# Editing a minibinder against an ABM domain-containing protein

The starting design is a helical minibinder of 84 residues, set against an ABM domain-containing protein from Actinomycetota.

Target sequence: MSVVKINALHVPVGQGAELEGRFAARARMVDGEPGFEGFTLLRPVKGDDRYFVMTIWASQESFDAWRTKTADHGPVIDGRKPVATGADLLEFEVVDLP

Starting design: SRFLRTNLSREELSRITAQIAREDPESAKRLIFAALGNDPELREVARREARRVIDSYFAANGYRLSEEQFDEVLSNLFFFVLFN

Here is the predicted structure of the unmutated complex.
């Protein structure tokens, strides 16, 4: 069963372009991983004021394997402070509709 | 110890979690990745230190975390430092 992970980010007013630039540099880091199905960055327009970073995985197991492998390889240390001032992780299972 | 609340809102969890990663990004990155890795000895030591650090931030804001909430914060931090 496919799963969706959304990192919902509070981004300070005026900092959206900085956030978007950072994700442009990082959007490909998950490409080619087993079970990875896509990355989408959503800019708020109306109804919610947060940015959503959405990833789709073929299964929870593929996501878990990627997380462990990525953690084992270690972080990228670049000296930068995150742009966002709040983060919430939302996790979903994709319902297969007939 | 002092009286700490356990009725943590999603908004407060979100804000304090980001505070951890923003105040000392490099230490947060190293600790979180070690706590989630595949080496069982390193993971156990790092997870114990991660619990201590995360608890200190939440306690400074008046909160105590359950094991489930701690695991949630740890997972949230991983995404936050990786993608932010």
């Amino acid at each position: 069963m496919s799963v969706v992970k959304i990192n919902a980010l509070h981004v300070p007013v005026g900092q959206g372009a900085e956030l978007e630039g950072r994700f442009a540099a990082r959007a490909r880091m998950v490409d080619g991983e087993p079970g990875f199905e896509g990355f989408t960055l959503l800019r708020p327009v109306k109804g919610d004021d947060r940015y959503f970073v959405m990833t789709i995985w073929a299964s929870q197991e593929s996501f878990d394997a990627w997380r462990t492998k990525t953690a084992d390889h270690g972080p990228v240390i670049d000296g930068r402070k995150p742009v966002a001032t709040g983060a919430d992780l939302l996790e979903f299972e994709v319902v297969d509709l007939p | 110890s002092r009286f700490l609340r356990t009725n943590l809102s999603r908004e407060e969890l979100s804000r304090i979690t980001a505070q951890i990663a923003r105040e000392d990004p490099e230490s947060a990155k190293r600790l979180i990745f070690a706590a989630l890795g595949n080496d069982p000895e390193l993971r156990e030591v790092a997870r114990r230190e991660a619990r201590r650090v995360i608890d200190s931030y939440f306690a400074a804001n008046g909160y105590r975390l359950s094991e489930e909430q701690f695991d949630e914060v740890l997972s949230n931090l991983f995404f936050f430092v990786l993608f932010n």

The binder's helix 1 runs along the target's strand around A87, and helix 2 meets the loop around P75. Helix 4 and the tail settle among largely hydrophobic target residues, including F23, F63, W66 and L89. All structures and outcomes here come from prediction, and real binding may differ.

Each round edits the running best, initially the starting design, and is compared with it.

## Round 1: N76D, F79I, F83Y

Binder N76 hydrogen-bonds to the backbone of target A87, F79 contacts target K5, N7, F63 and L89, and F83 sits among target F23, M29, V30, F39 and W66. The variant is predicted to bind far worse, with no reliable placement. A charge near target D88 or a hydroxyl in the oily pocket could be responsible, but the edits cannot be separated.

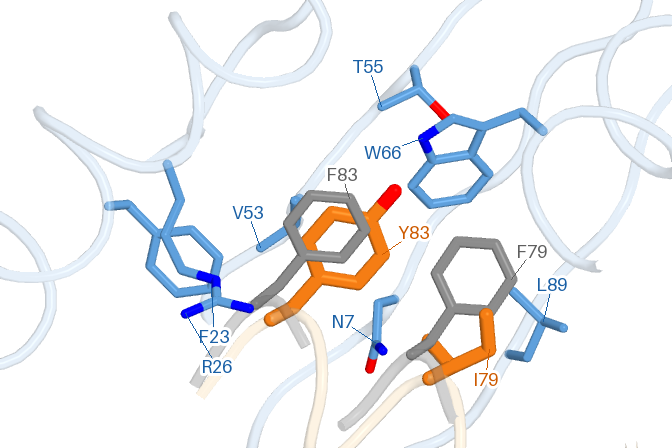
Binder F83Y and F79I near target F23, W66 and L89, with old side chains gray, new ones orange and target residues blue. These views use one predicted model apiece and draw its polar contacts as dashes; the description keeps to bonds found in a majority of the models.

## Round 2: S75D, F79Y

In helix 4, S75 hydrogen-bonds to target R67, and F79 lies against target F63 and L89. Predicted binding is worse. D75 forms a salt bridge with R67, and Y79 adds a hydrogen bond to target T55. These gains may not repay the cost of taking polar groups out of water.

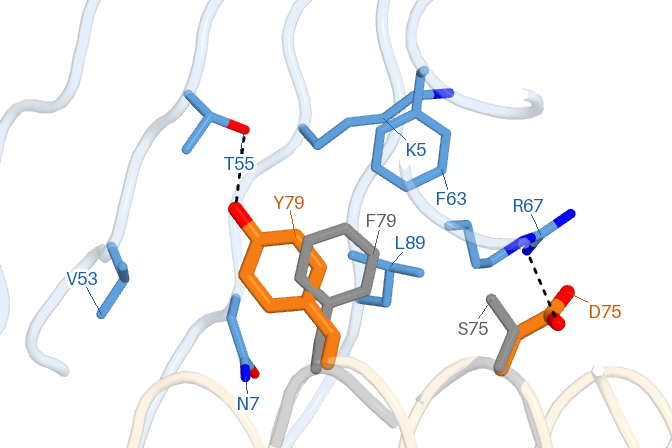
Binder F79Y and S75D with target T55, F63 and R67.

## Round 3: N76E, F79R, F80A

Binder N76 and F79 both touch target L89, while F80 fills the space by target L9, P82, A84 and A87. This combination is predicted to bind far worse, and its position is uncertain. Adding charges while removing aromatic rings probably suits this hydrophobic surface poorly.

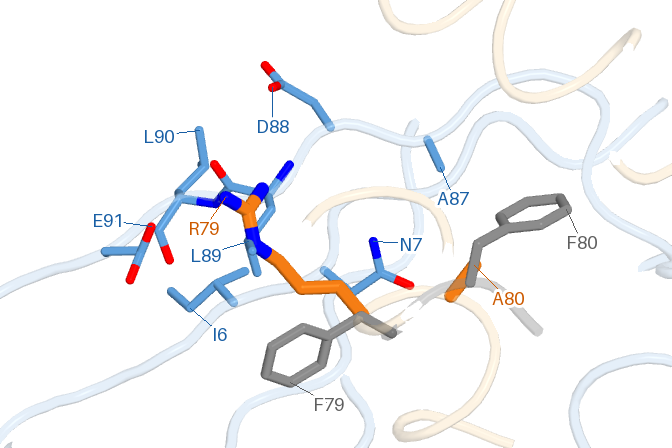
Binder F79R and F80A, overlaid on the earlier design's pose, near target N7, A87 and L89.

## Round 4: E26S, F78M

E26 in helix 2 touches target I77, and F78 in helix 4 rests against target W66, R67, T70 and A71. The prediction is for far worse binding, without a dependable pose. Losing the flat ring may matter, though E26S could also contribute.

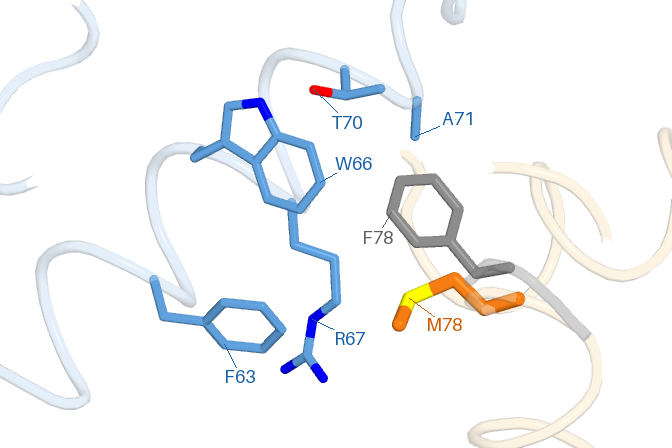
Binder F78M beside target W66, R67, T70 and A71.

## Round 5: F33L

F33 in helix 2 covers target T70, A71, G74 and P75. With leucine, the design is predicted to bind worse. L33 reaches only A71 and P75, suggesting that this patch needs the breadth of a ring.

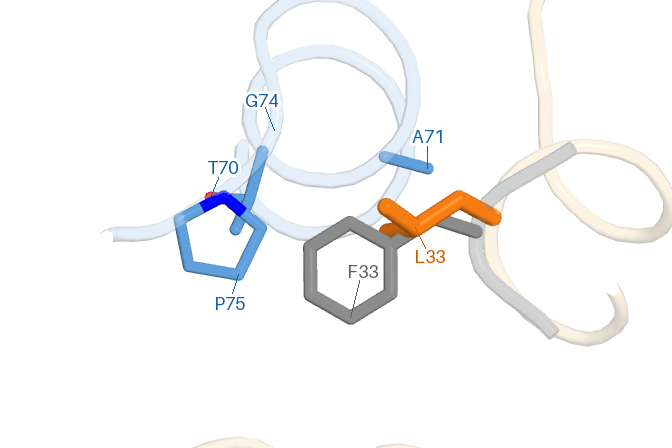
Binder F33L with target T70, A71, G74 and P75.

## Round 6: R10L

R10 in helix 1 forms a salt bridge with target D88. Modelled binding becomes far worse. L10 only grazes D88, and binder S14 loses its backbone-to-backbone hydrogen bond with target A87. Removing a positive charge beside the aspartate plausibly loosens this end of the helix.

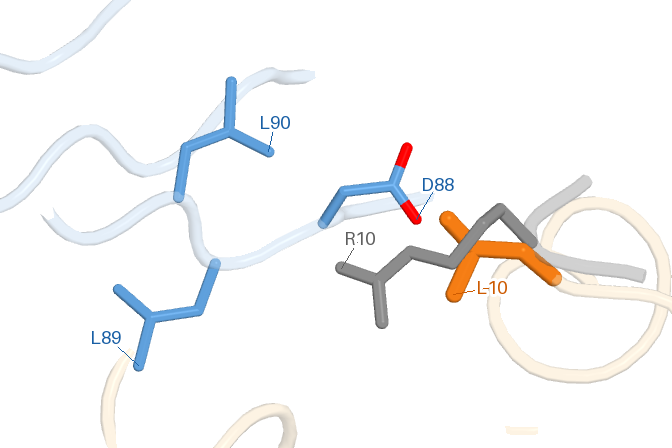
Binder R10L near target D88, L89 and L90.

## Round 7: A18L, E26D, K29R

Binder A18 sits against target T85 and G86, and E26 touches target I77. Binder K29 contacts target P75 through I77 and forms a salt bridge with D78. The variant is expected to bind far worse and finds no convincing pose. Leucine may crowd the target strand, but no edit is tested alone.

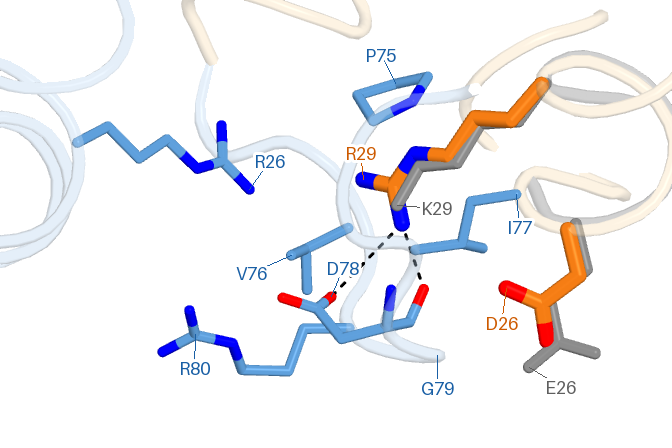
Binder K29R and E26D along the target loop from P75 to R80.

## Round 8: L36F

L36 in helix 2 makes only slight contact with target T68 and A71. This edit is predicted to bind better and enters the running best. F36 lies against target R67, probably because the larger ring spans a gap, and aromatic faces pair well with arginine.

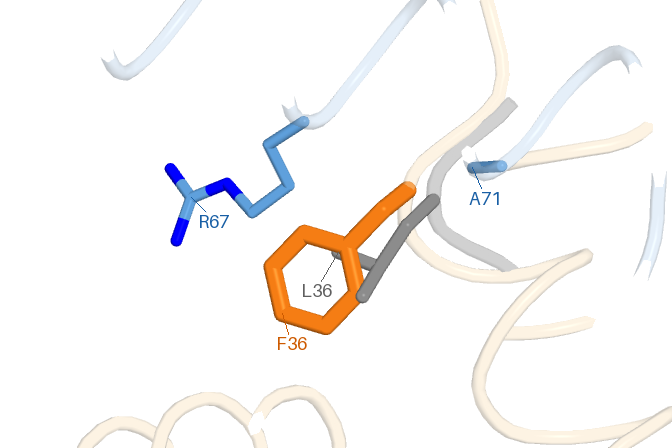
Binder L36F with target R67 and A71.

## Round 9: F33Y

The ring of binder F33 spans target T70, A71, G74 and P75. Tyrosine leaves predicted binding about the same, so F33 stays. Y33 touches the same residues, consistent with the ring doing the work and the hydroxyl adding little.

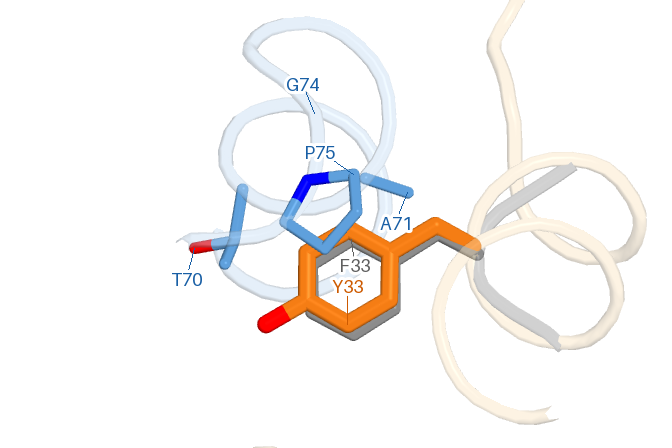
Binder F33Y against target T70, A71, G74 and P75.

## Round 10: F78W

Binder F78 nestles against target W66, R67, T70 and A71. The tryptophan variant is predicted to bind worse. W78 keeps the other contacts but loses A71, so the bulkier side chain may fit this helical face less snugly.

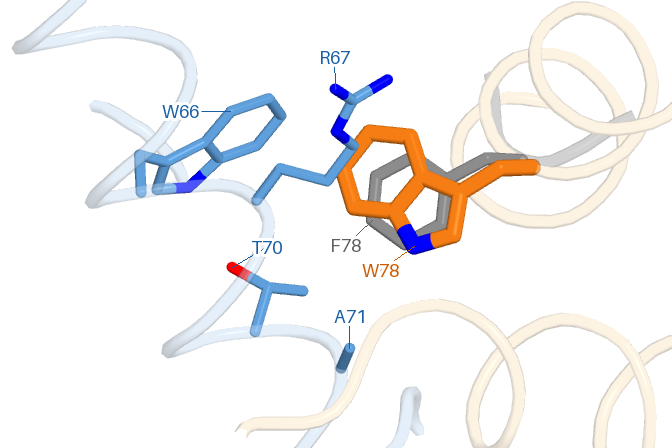
Binder F78W beside target W66, R67, T70 and A71.

## Round 11: F79M, N84Q

Binder F79 contacts target K5, N7, F63 and L89. The terminal N84 touches target P82, and its backbone hydrogen-bonds to target R22. The pair is predicted to bind better, and both edits carry forward.

M79 lies against target F63, W66 and L89, with a backbone hydrogen bond to N7. Q84 keeps P82, and its backbone now bonds to target R26. Binder F83 also gains target V53. Flexible methionine may let the tail seat better, although the credit could belong to either edit.

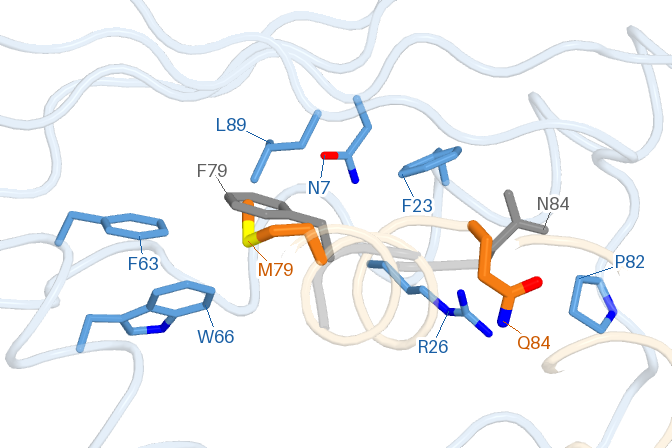
Binder N84Q and F79M with target N7, R26, F63, W66 and P82.

## Round 12: R22W, K29G, G37K

Binder R22 hydrogen-bonds to the backbone of target P82 and V83, but sits near the like-charged target K81. Binder K29 now touches just target I77, and G37 skims target T68, A71 and D72. Predicted binding is better, and all three edits join the running best.

W22 rests against target K81 and P82, with a backbone hydrogen bond to K81. G29 scarcely reaches I77, while K37 hydrogen-bonds to the backbone of A71 and D72. Relief of charge repulsion and the new lysine bonds are plausible contributors, but neither is isolated.

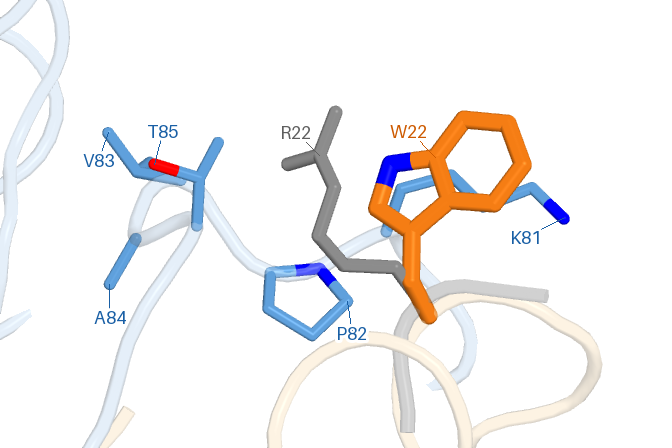
Binder R22W beside target K81 through T85.

## Round 13: S14L

S14 in helix 1 hydrogen-bonds to the backbone of target A87 through both its side chain and its backbone. Leucine is predicted to bind far worse. L14 touches target D88, but the A87 bonds vanish and binder A18 leaves target T85 and G86. The added bulk probably pushes the helix off the strand.

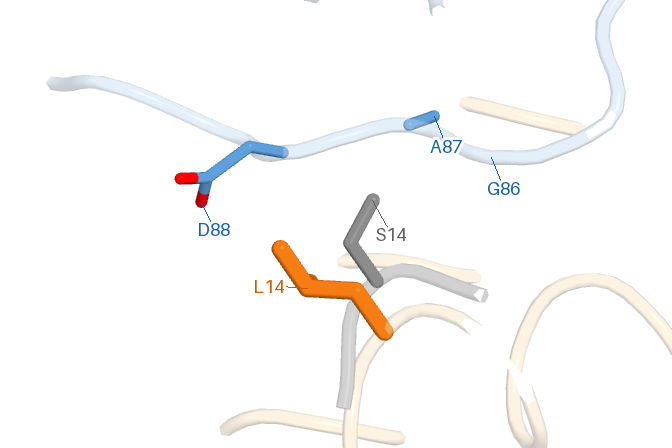
Binder S14L with target G86, A87 and D88.

## Round 14: N76H, F83D

Binder N76 hydrogen-bonds to the backbone of target A87 and L89. Binder F83 fills the pocket of target F23, M29, V30, F39, V53, T55 and W66. The result is far worse predicted binding. H76 loses those backbone bonds, and D83 gives up most of the pocket contacts while bonding to target N7 and R26. Burying a charge is probably costly, though either edit could hurt.

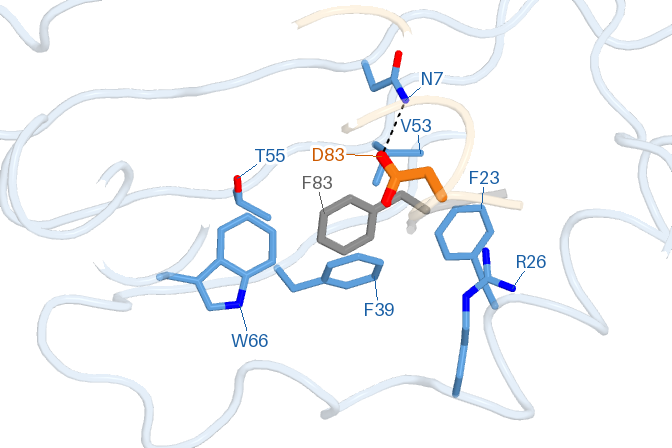
Binder F83D among target N7, F23, F39, V53 and W66.

## Round 15: R10K

Binder R10 pairs with target D88 and hydrogen-bonds to the backbone of target L89. Lysine is predicted to bind about equally well, and R10 is retained. K10 hardly contacts D88, so the salt bridge itself seems dispensable. Set beside R10L, this suggests that a nearby positive charge is enough.

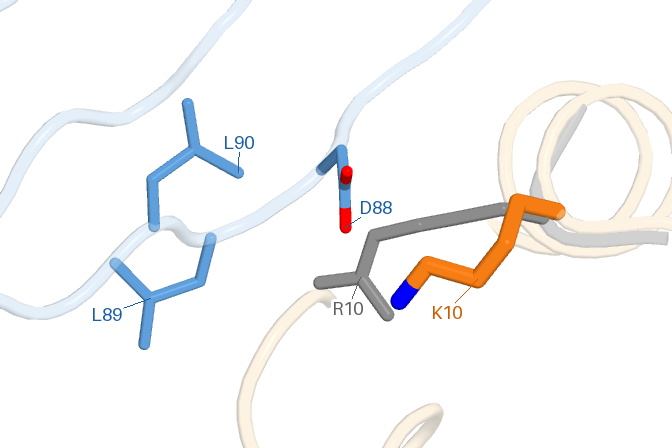
Binder R10K near target D88, L89 and L90.

## Round 16: E23Q

E23 in helix 1 hydrogen-bonds to target K81 through its own backbone. Predicted binding is essentially unchanged, and E23 stays. Q23 makes the same bond, which likely explains why the side chain's charge matters little.

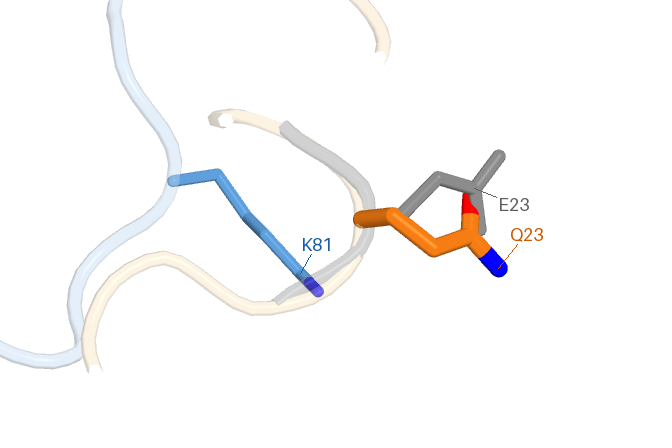
Binder E23Q next to target K81.

## The final design

The overall best comes from round 12 and carries R22W, K29G, L36F, G37K, F79M and N84Q. It is predicted to bind far better than the start, with a confidently modelled interface.

Final design: SRFLRTNLSREELSRITAQIAWEDPESAGRLIFAAFKNDPELREVARREARRVIDSYFAANGYRLSEEQFDEVLSNLFMFVLFQ

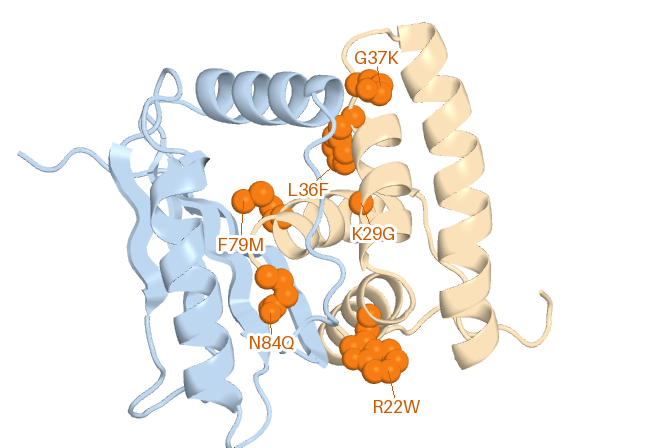
The final complex, with the target pale blue, the binder pale orange and side chains that differ from the start as orange spheres.

## What this target wants

The predictions favor a hydrophobic core from the binder's helix 4 and tail: F78 against target W66, M79 by F63 and L89, F80 by L9, and F83 in the F23 pocket. Tryptophan at 78 fares worse, as does every variant with a charge or hydroxyl at 79 or 83, though those always include other edits.

Along the target's A87 strand, the predictions favor a small hydrogen-bonding side chain at binder position 14 and a positive one at 10, with leucine to be avoided at both. The best design also keeps binder A18 and N76 against this strand.

Around the rim, the predictions favor phenylalanine or tyrosine at binder position 33, over target P75, and phenylalanine at 36, against target R67. Binder W22 by target K81 and binder K37 by target D72 are supported only as a set with G29.